# A minibinder against a flavin reductase-like domain

The target is a flavin reductase-like domain-containing protein, with this sequence: MNAERFRDVMASFPSGVVVLTAFGHDSQPRGLTVSAFCAVSLEPPLALACIDKTSNTLPAVEHTGGFTANILAAGREQLARRMATKVTDKFDSIRWRRPNSPIGGPILEEDAAAYAVCTLRDTIEAGDHWVLVGLVTEGDHREGVAPMIFSRRGYHGLND

The starting design is a 65-residue minibinder: METLDLDGTAAEARRARAEADRIVAEAPDDLTPDERVLLRVSVISSGDKRTLRLVVPKELASRFR

Predicted structure:
């Protein structure tokens, strides 16, 4: 299957939009937009995300042994697109706070509908990505805040 | 806190992870909350290779050497 056909197939599967975050060796925030995120287990509470092997966020996740998954609220398309790039000033214009745990990256509390702070349990090589399986140790959600949807290669609200 | 990497096969890693999880669960009650959240047992998988990565206090690290 060629890459174009594969992307067409996967574009038919609606997903949330997640910004994975971690702090680098320099204690500076790193982040990357992903759409490959799902719940894995209830007991223990596990989630997974997939990260490109070339991401500047991957070394930060490896260094700290964890990440924060920020499930973006509707209306944050520009932030989602910015966090999908490799620019170095991604966090200059967004508000964030540290999790209570020393593990995990920025919580984007104004832009996230929900967040999960994760400690790595498994890191699995899969083609051009790593699958990160994380134990969820801290998290919350914002009642009444609609999530952003990624479908058909575009960002949407729940009623679009 | 001390970081250890233990290489092995899938079978070796499953066994070592189960042992490490048990040892970490038995960690001294006098660890601070911050120390407890820094405890880590994770497996890195690439092809047939497995690496068990541990982040544990020095006193627990000696049980794996």
């Amino acid at each position: 299957m060629n890459a174009e056909r594969f992307r067409d197939v996967m574009a038919s599967f609606p997903s949330g939009v997640v910004v994975l975050t971690a702090f680098g060796h320099d204690s500076q925030p790193r982040g990357l937009t992903v759409s490959a995120f799902c719940a894995v287990s209830l007991e223990p509470p596990l989630a997974l995300a997939c990260i490109d092997k070339t991401s500047n966020t991957l070394p930060a996740v490896e260094h700290t042994g964890g990440f924060t998954a920020n499930i973006l609220a509707a209306g944050r398309e520009q932030l989602a697109r910015r966090m999908a790039t490799k620019v170095t000033d991604k966090f200059d214009s967004i508000r964030w706070r540290r999790p209570n745990s020393p593990i995990g990256g920025p919580i984007l509390e104004e832009d996230a509908a929900a967040y999960a702070v994760c400690t790595l349990r498994d890191t699995i090589e899969a083609g051009d990505h790593w699958v990160l399986v994380g134990l969820v140790t801290e998290g919350d959600h914002r009642e009444g805040v609609a999530p952003m949807i990624f479908s058909r290669r575009g960002y949407h609200g729940l009623n679009d | 806190m001390e970081t250890l990497d233990l290489d092995g096969t899938a079978a070796e890693a499953r066994r070592a992870r189960a042992e490490a999880d048990r040892i970490v669960a038995e960690a001294p009650d006098d660890l601070t909350p911050d120390e407890r959240v820094l405890l880590r047992v994770s497996v890195i998988s690439s092809g047939d290779k497995r690496t068990l990565r541990l982040v544990v206090p020095k006193e627990l690290a000696s049980r794996f050497r």

The binder lays its second strand alongside the target strand running from Thr119 to Glu125, pairing with it through the backbones of Val43 and Ser45. From the binder's first helix, Arg17 and Asp21 reach the target's Asp122 and Arg121. From its second helix, Val37 and Leu38 rest against a target loop at Pro102 and Ile103.

All structures and effects on binding described here come from computation, not experiment. Each trial is compared with the parent, the best design up to that point, and the changes are always in the binder.

Trial 1. Aspartate 21 changes to glutamine, valine 37 to glutamine and serine 46 to arginine. In the parent, these residues respectively form a salt bridge with the target's Arg121, pack against its Pro102 and hydrogen-bond to its Glu125. The variant ranks about the same, and the parent stays. Gln21 has no lasting contact, Gln37 still meets Pro102, and Arg46 lies against the target's Glu125 and Trp130 without the hydrogen bond. Either the lost polar contacts matter little or the new packing offsets them.

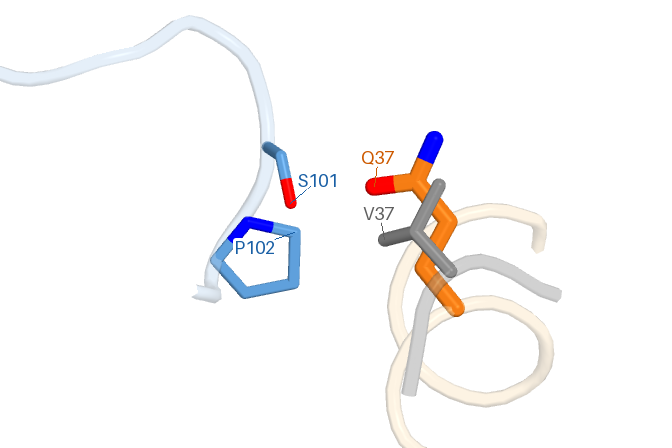
Valine 37 to glutamine beside the target's Ser101 and Pro102, with the old side chain gray, the new one orange and target residues blue. These views use one predicted model apiece and draw its polar contacts as dashes; the text follows the consensus of the predictions, so the two can differ.

Trial 2. Serine 46, which touches and hydrogen-bonds to the target's Glu125, changes to glycine. The design ranks far worse, and the model cannot place it reliably on the target. Since arginine is tolerated here in trial 1, the hydroxyl alone is an unlikely explanation. Glycine may instead make the end of the pairing strand too flexible.

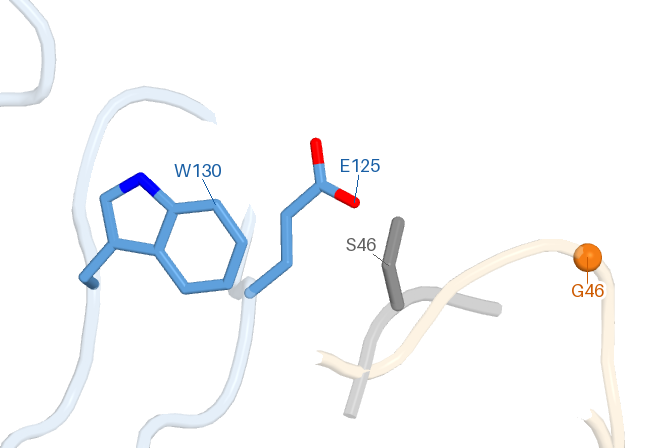
Serine 46 to glycine, overlaid on the parent's pose, with the target's Glu125 and Trp130.

Trial 3. Arginine 17 changes to lysine, aspartate 34 to glycine and serine 42 to alanine. Arg17 forms a salt bridge with the target's Asp122 and a hydrogen bond to the backbone of its Arg121. Ser42 touches that same arginine, while Asp34 has no persistent target contact. Together the changes rank far worse and leave the binding mode uncertain. Disturbed contacts around Arg121 and a second helix loosened by glycine are both plausible causes.

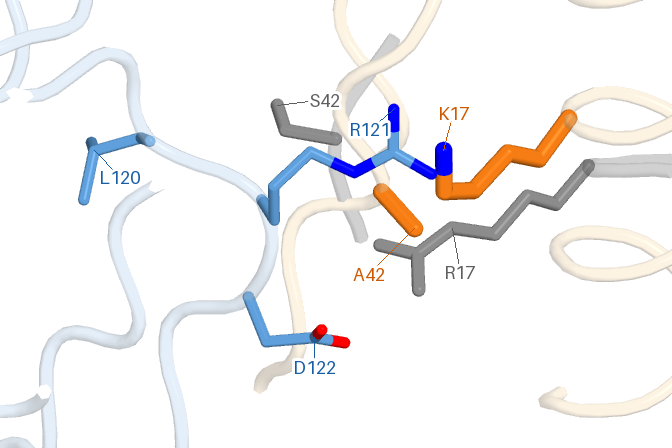
Arginine 17 to lysine and serine 42 to alanine, overlaid on the parent's pose, with the target's Leu120, Arg121 and Asp122.

Trial 4. Aspartate 21, the salt-bridge partner of the target's Arg121, changes to glutamate. The ranking is essentially unchanged, so aspartate stays. Glu21 makes the same bridge, suggesting that two flexible side chains can absorb an extra methylene group without gaining from it.

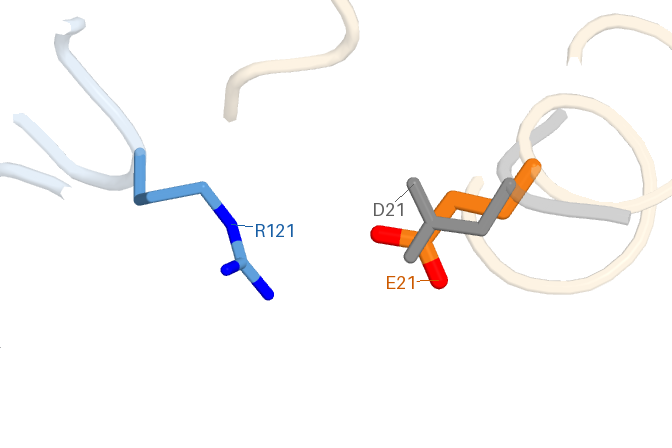
Aspartate 21 to glutamate, with the target's Arg121.

Trial 5. Valine 37, which lies against the target's Pro102, changes to serine. This variant ranks worse and has no dependable pose. A proline ring offers a nonpolar surface that a small hydroxyl side chain probably suits poorly, whereas the glutamine of trial 1 has methylene groups to lay against it. Serine is also a weak helix former.

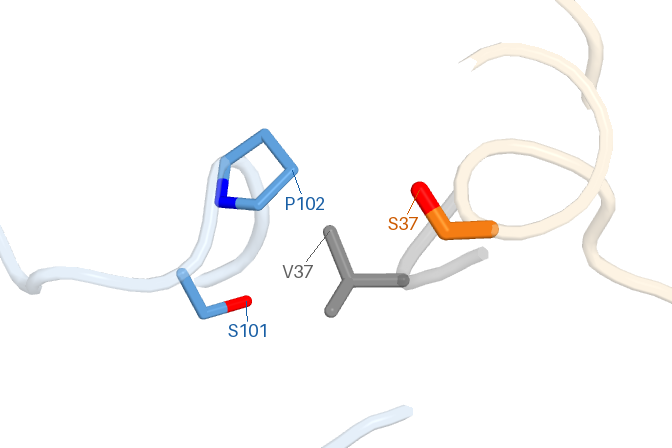
Valine 37 to serine, with the target's Ser101 and Pro102.

Trial 6. Valine 43, whose backbone hydrogen-bonds to the target's Arg121 and Thr123, changes to alanine. The result ranks far worse, with no trustworthy placement. Alanine has the same backbone groups, so the effect is probably indirect: a larger hydrophobic side chain may be needed to hold the strand in position for pairing.

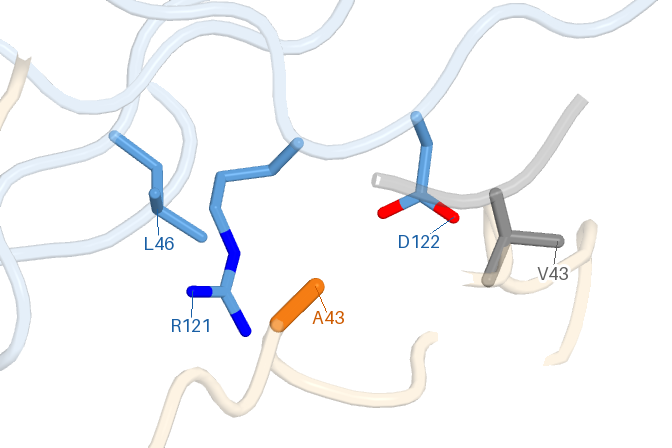
Valine 43 to alanine, overlaid on the parent's pose, with the target's Leu46, Arg121 and Asp122.

Trial 7. Arginine 17 changes to lysine, this time alone. The arginine bridges to the target's Asp122 while packing against its Arg121 and bonding to that residue's backbone. Lysine ranks worse, and the pose becomes uncertain. Positive charge is apparently not enough, perhaps because the broad guanidinium group can serve two acceptors more readily than a single amino group can. This change may account for part of the loss in trial 3.

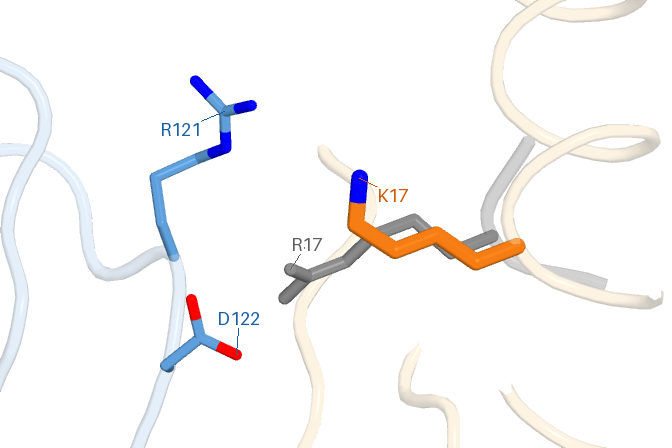
Arginine 17 to lysine, with the target's Arg121 and Asp122.

Trial 8. Aspartate 21 changes to histidine, leucine 38 to tryptophan and serine 45 to proline. Asp21 pairs with the target's Arg121, and Leu38 covers its Pro102 and Ile103. Ser45 touches the target's Ile124 and makes backbone bonds with its Thr123 and Glu125. The combination ranks far worse and yields no convincing complex. Proline is the natural suspect because it lacks the amide hydrogen used in strand pairing, though its effect is not isolated.

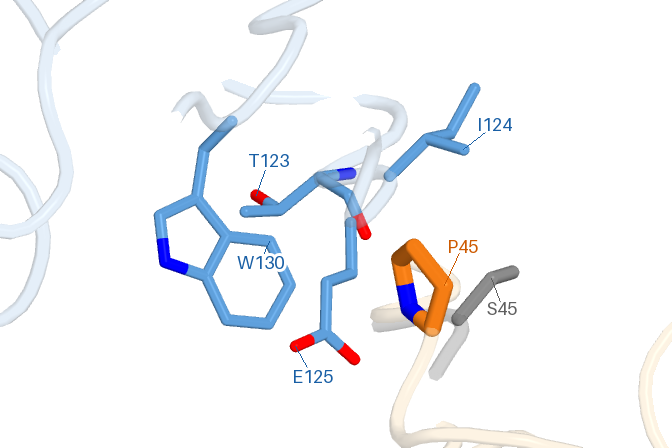
Serine 45 to proline, overlaid on the parent's pose, with the target's Thr123, Ile124, Glu125 and Trp130.

Trial 9. Valine 41, which only grazes the target's Leu120 and Arg121, changes to phenylalanine. It ranks worse than the parent, and its position on the target is unclear. Such faint contacts do not explain the loss, although an aromatic ring could crowd the pairing strand.

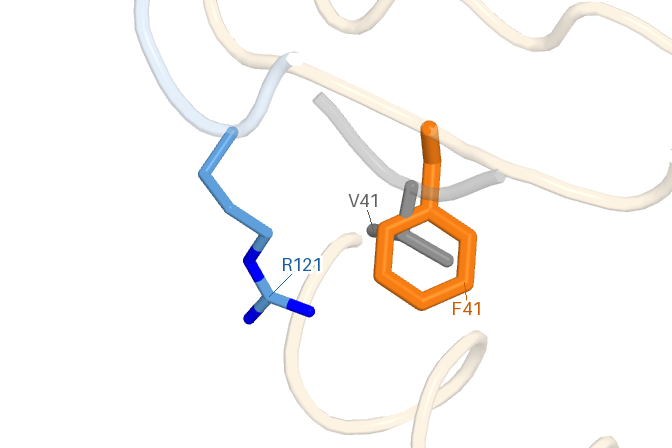
Valine 41 to phenylalanine, with the target's Arg121.

Trial 10. Valine 37 changes to lysine, leucine 38 to tryptophan and glycine 47 to alanine. The first two sit on the target's Pro102 loop, and Gly47 just brushes its Glu125. The design ranks far worse, without a reliable docked arrangement. Charge and bulk may fit the loop poorly, or alanine may strain the binder's own loop. Trp38 now appears in two large losses, but never alone.

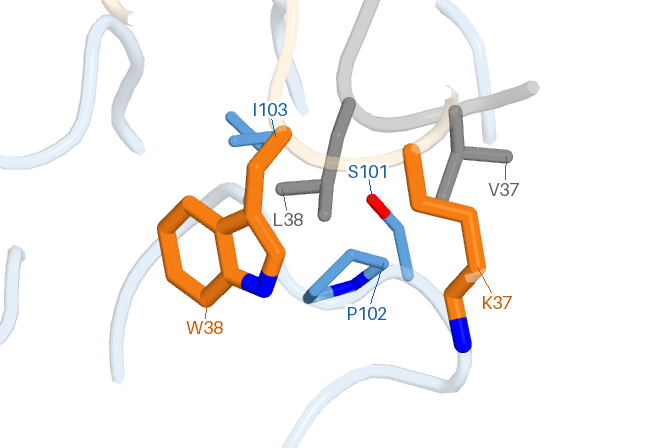
Leucine 38 to tryptophan and valine 37 to lysine, with the target's Ser101, Pro102 and Ile103.

Trial 11. Proline 28 changes to glutamine, valine 37 to alanine and valine 43 to leucine. Pro28 has no regular target contact, Val37 meets the target's Pro102, and Val43 pairs with its Arg121 and Thr123. This design ranks better and becomes the parent, carrying all three changes forward. Gln28 stays clear of the target, Ala37 and Leu43 keep their predecessors' contacts, and the binder's Arg40 loses touch with the target's Thr119. These contacts do not account for the gain. Better helix formation or internal packing might, but no single change can be credited.

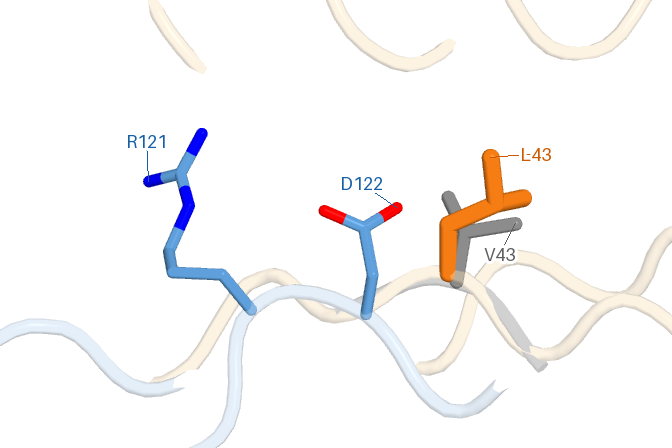
Valine 43 to leucine, with the target's Arg121 and Asp122.

Trial 12. Arginine 17, still engaging the target's Asp122 and Arg121, changes to methionine. The variant ranks worse. Met17 packs against Arg121 but makes neither the salt bridge nor the hydrogen bond, and a new bond from the binder's Val41 backbone to Arg121 does not compensate. Taken with the lysine result, this points to the guanidinium group as the valuable feature.

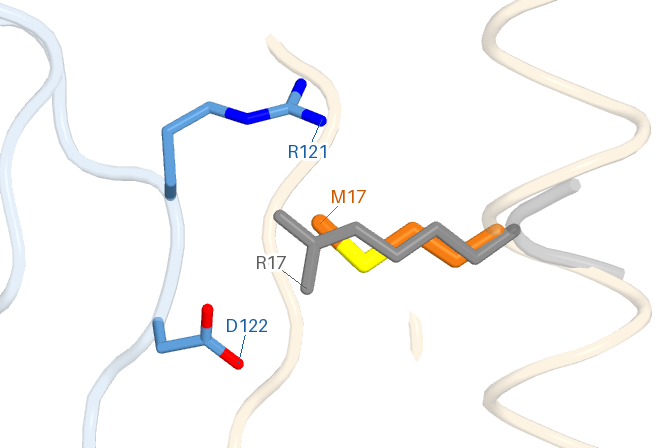
Arginine 17 to methionine, with the target's Arg121 and Asp122.

Trial 13. Aspartate 21, which forms the salt bridge to the target's Arg121, changes to arginine. The reversal of charge ranks worse. Arg21 now sits near a like charge, and the binder's Arg17 loses its bond to the Arg121 backbone. The binder's Arg40 gains a backbone bond to the target's Gly65 and contact with its Thr119, but these do not make up the difference. Because neutral glutamine is tolerated in trial 1, repulsion probably matters more than the missing bridge.

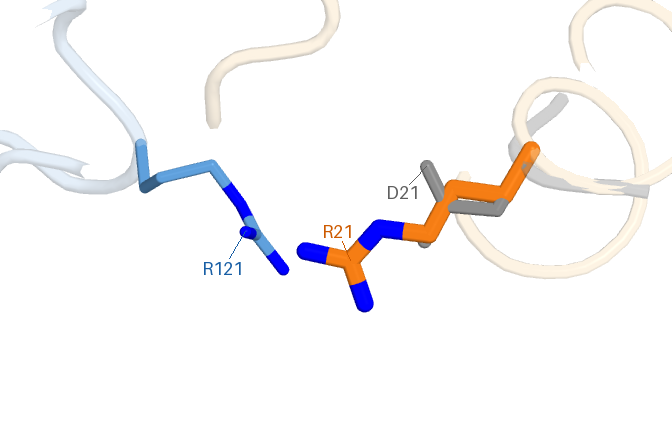
Aspartate 21 to arginine, with the target's Arg121.

Trial 14. Serine 42, which in this parent touches the target's Leu120 and Arg121, changes to histidine. The design ranks far better and is the new parent. His42 packs against the target's Leu120, Asp122 and Thr123 and hydrogen-bonds to Thr123, while the binder's Arg40 regains Thr119. The imidazole ring probably fills space that serine leaves open, adding both surface contact and a polar bond beside the paired backbones.

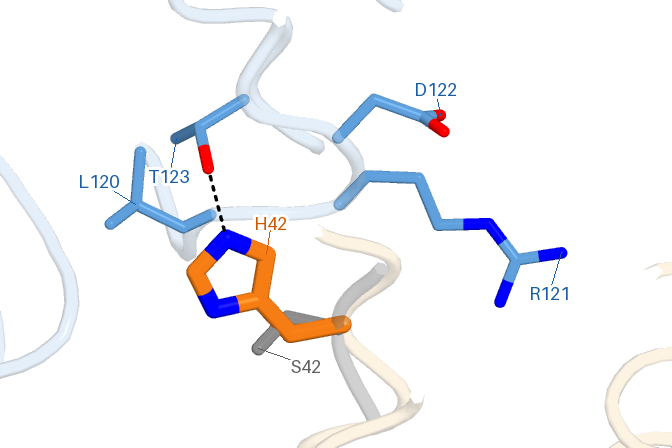
Serine 42 to histidine, with the target's Leu120, Arg121, Asp122 and Thr123.

Trial 15. Aspartate 21 changes to asparagine, leucine 38 to tyrosine and serine 45 to glutamine. The old residues respectively bridge to the target's Arg121, touch its Pro102, and pair with its Thr123 and Glu125 while touching Ile124. The set ranks worse. Asn21 loses the bridge, Tyr38 reaches both Pro102 and Ile103, and Gln45 preserves the serine's contacts. The bridge is the visible loss, but trial 1 tolerates its absence, so the larger side chains may share responsibility.

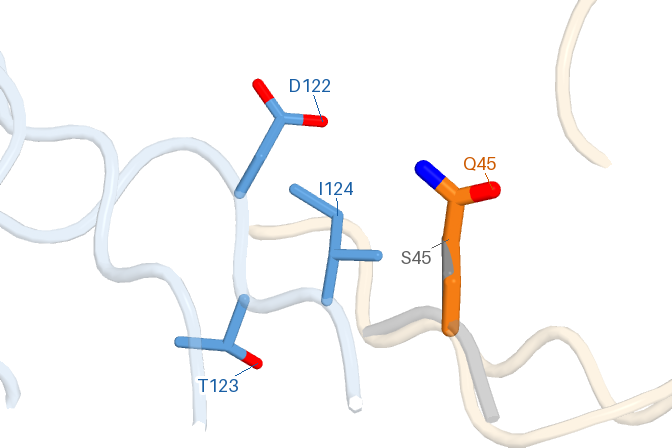
Serine 45 to glutamine, with the target's Asp122, Thr123 and Ile124.

Trial 16. Histidine 42 changes to valine, isoleucine 44 to glutamine and serine 46 to histidine. His42 lies across the target's Leu120, Asp122 and Thr123, Ile44 lightly touches its Thr123 and Trp130, and Ser46 bonds to its Glu125. The variant ranks far worse, and no pose can be trusted. Removing the ring and its hydrogen bond probably contributes, although the other two changes also remodel this face of the strand.

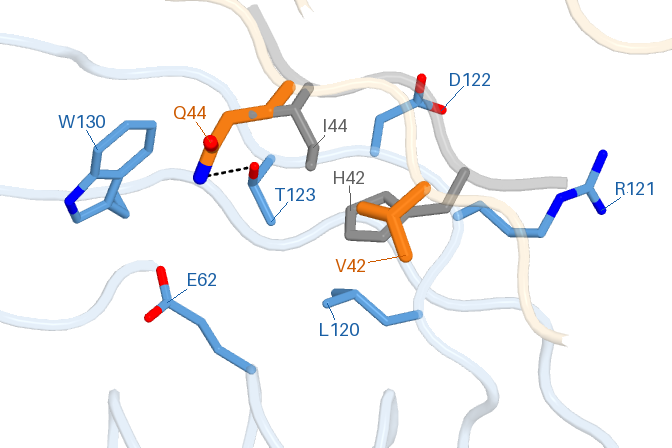
Histidine 42 to valine and isoleucine 44 to glutamine, with the target's Glu62, Leu120, Arg121, Asp122, Thr123 and Trp130.

The best design is that of trial 14, which carries Gln28, Ala37, His42 and Leu43. It ranks far better than the start, and its interface is predicted with confidence.

Its sequence is: METLDLDGTAAEARRARAEADRIVAEAQDDLTPDERALLRVHLISSGDKRTLRLVVPKELASRFR

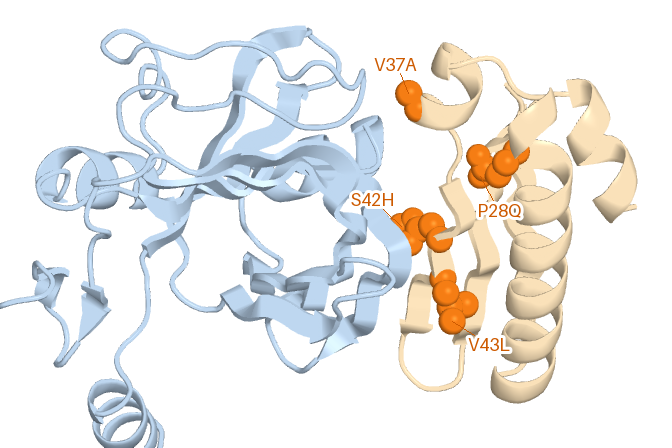
The final complex, with the target pale blue, the binder pale orange and the side chains that differ from the start as orange spheres.

The predictions favor a binder that pairs a well-supported strand with the target's Arg121, Thr123 and Glu125. On that strand they favor histidine at 42 to cover Leu120, Asp122 and Thr123, a sizeable aliphatic residue at 43, and serine at 45 and 46, with Arg40 resting on the target's Gly65 and Thr119. From the helices they favor arginine at 17 for the target's Asp122 and Arg121 backbone, an acidic residue at 21, and modest nonpolar side chains at 37 and 38 against Pro102.

As single changes, they disfavor lysine or methionine at binder position 17, arginine at 21, serine at 37, phenylalanine at 41, alanine at 43 and glycine at 46. Proline at 45 and aromatic residues at 38 also look unpromising, though they appear only alongside other changes.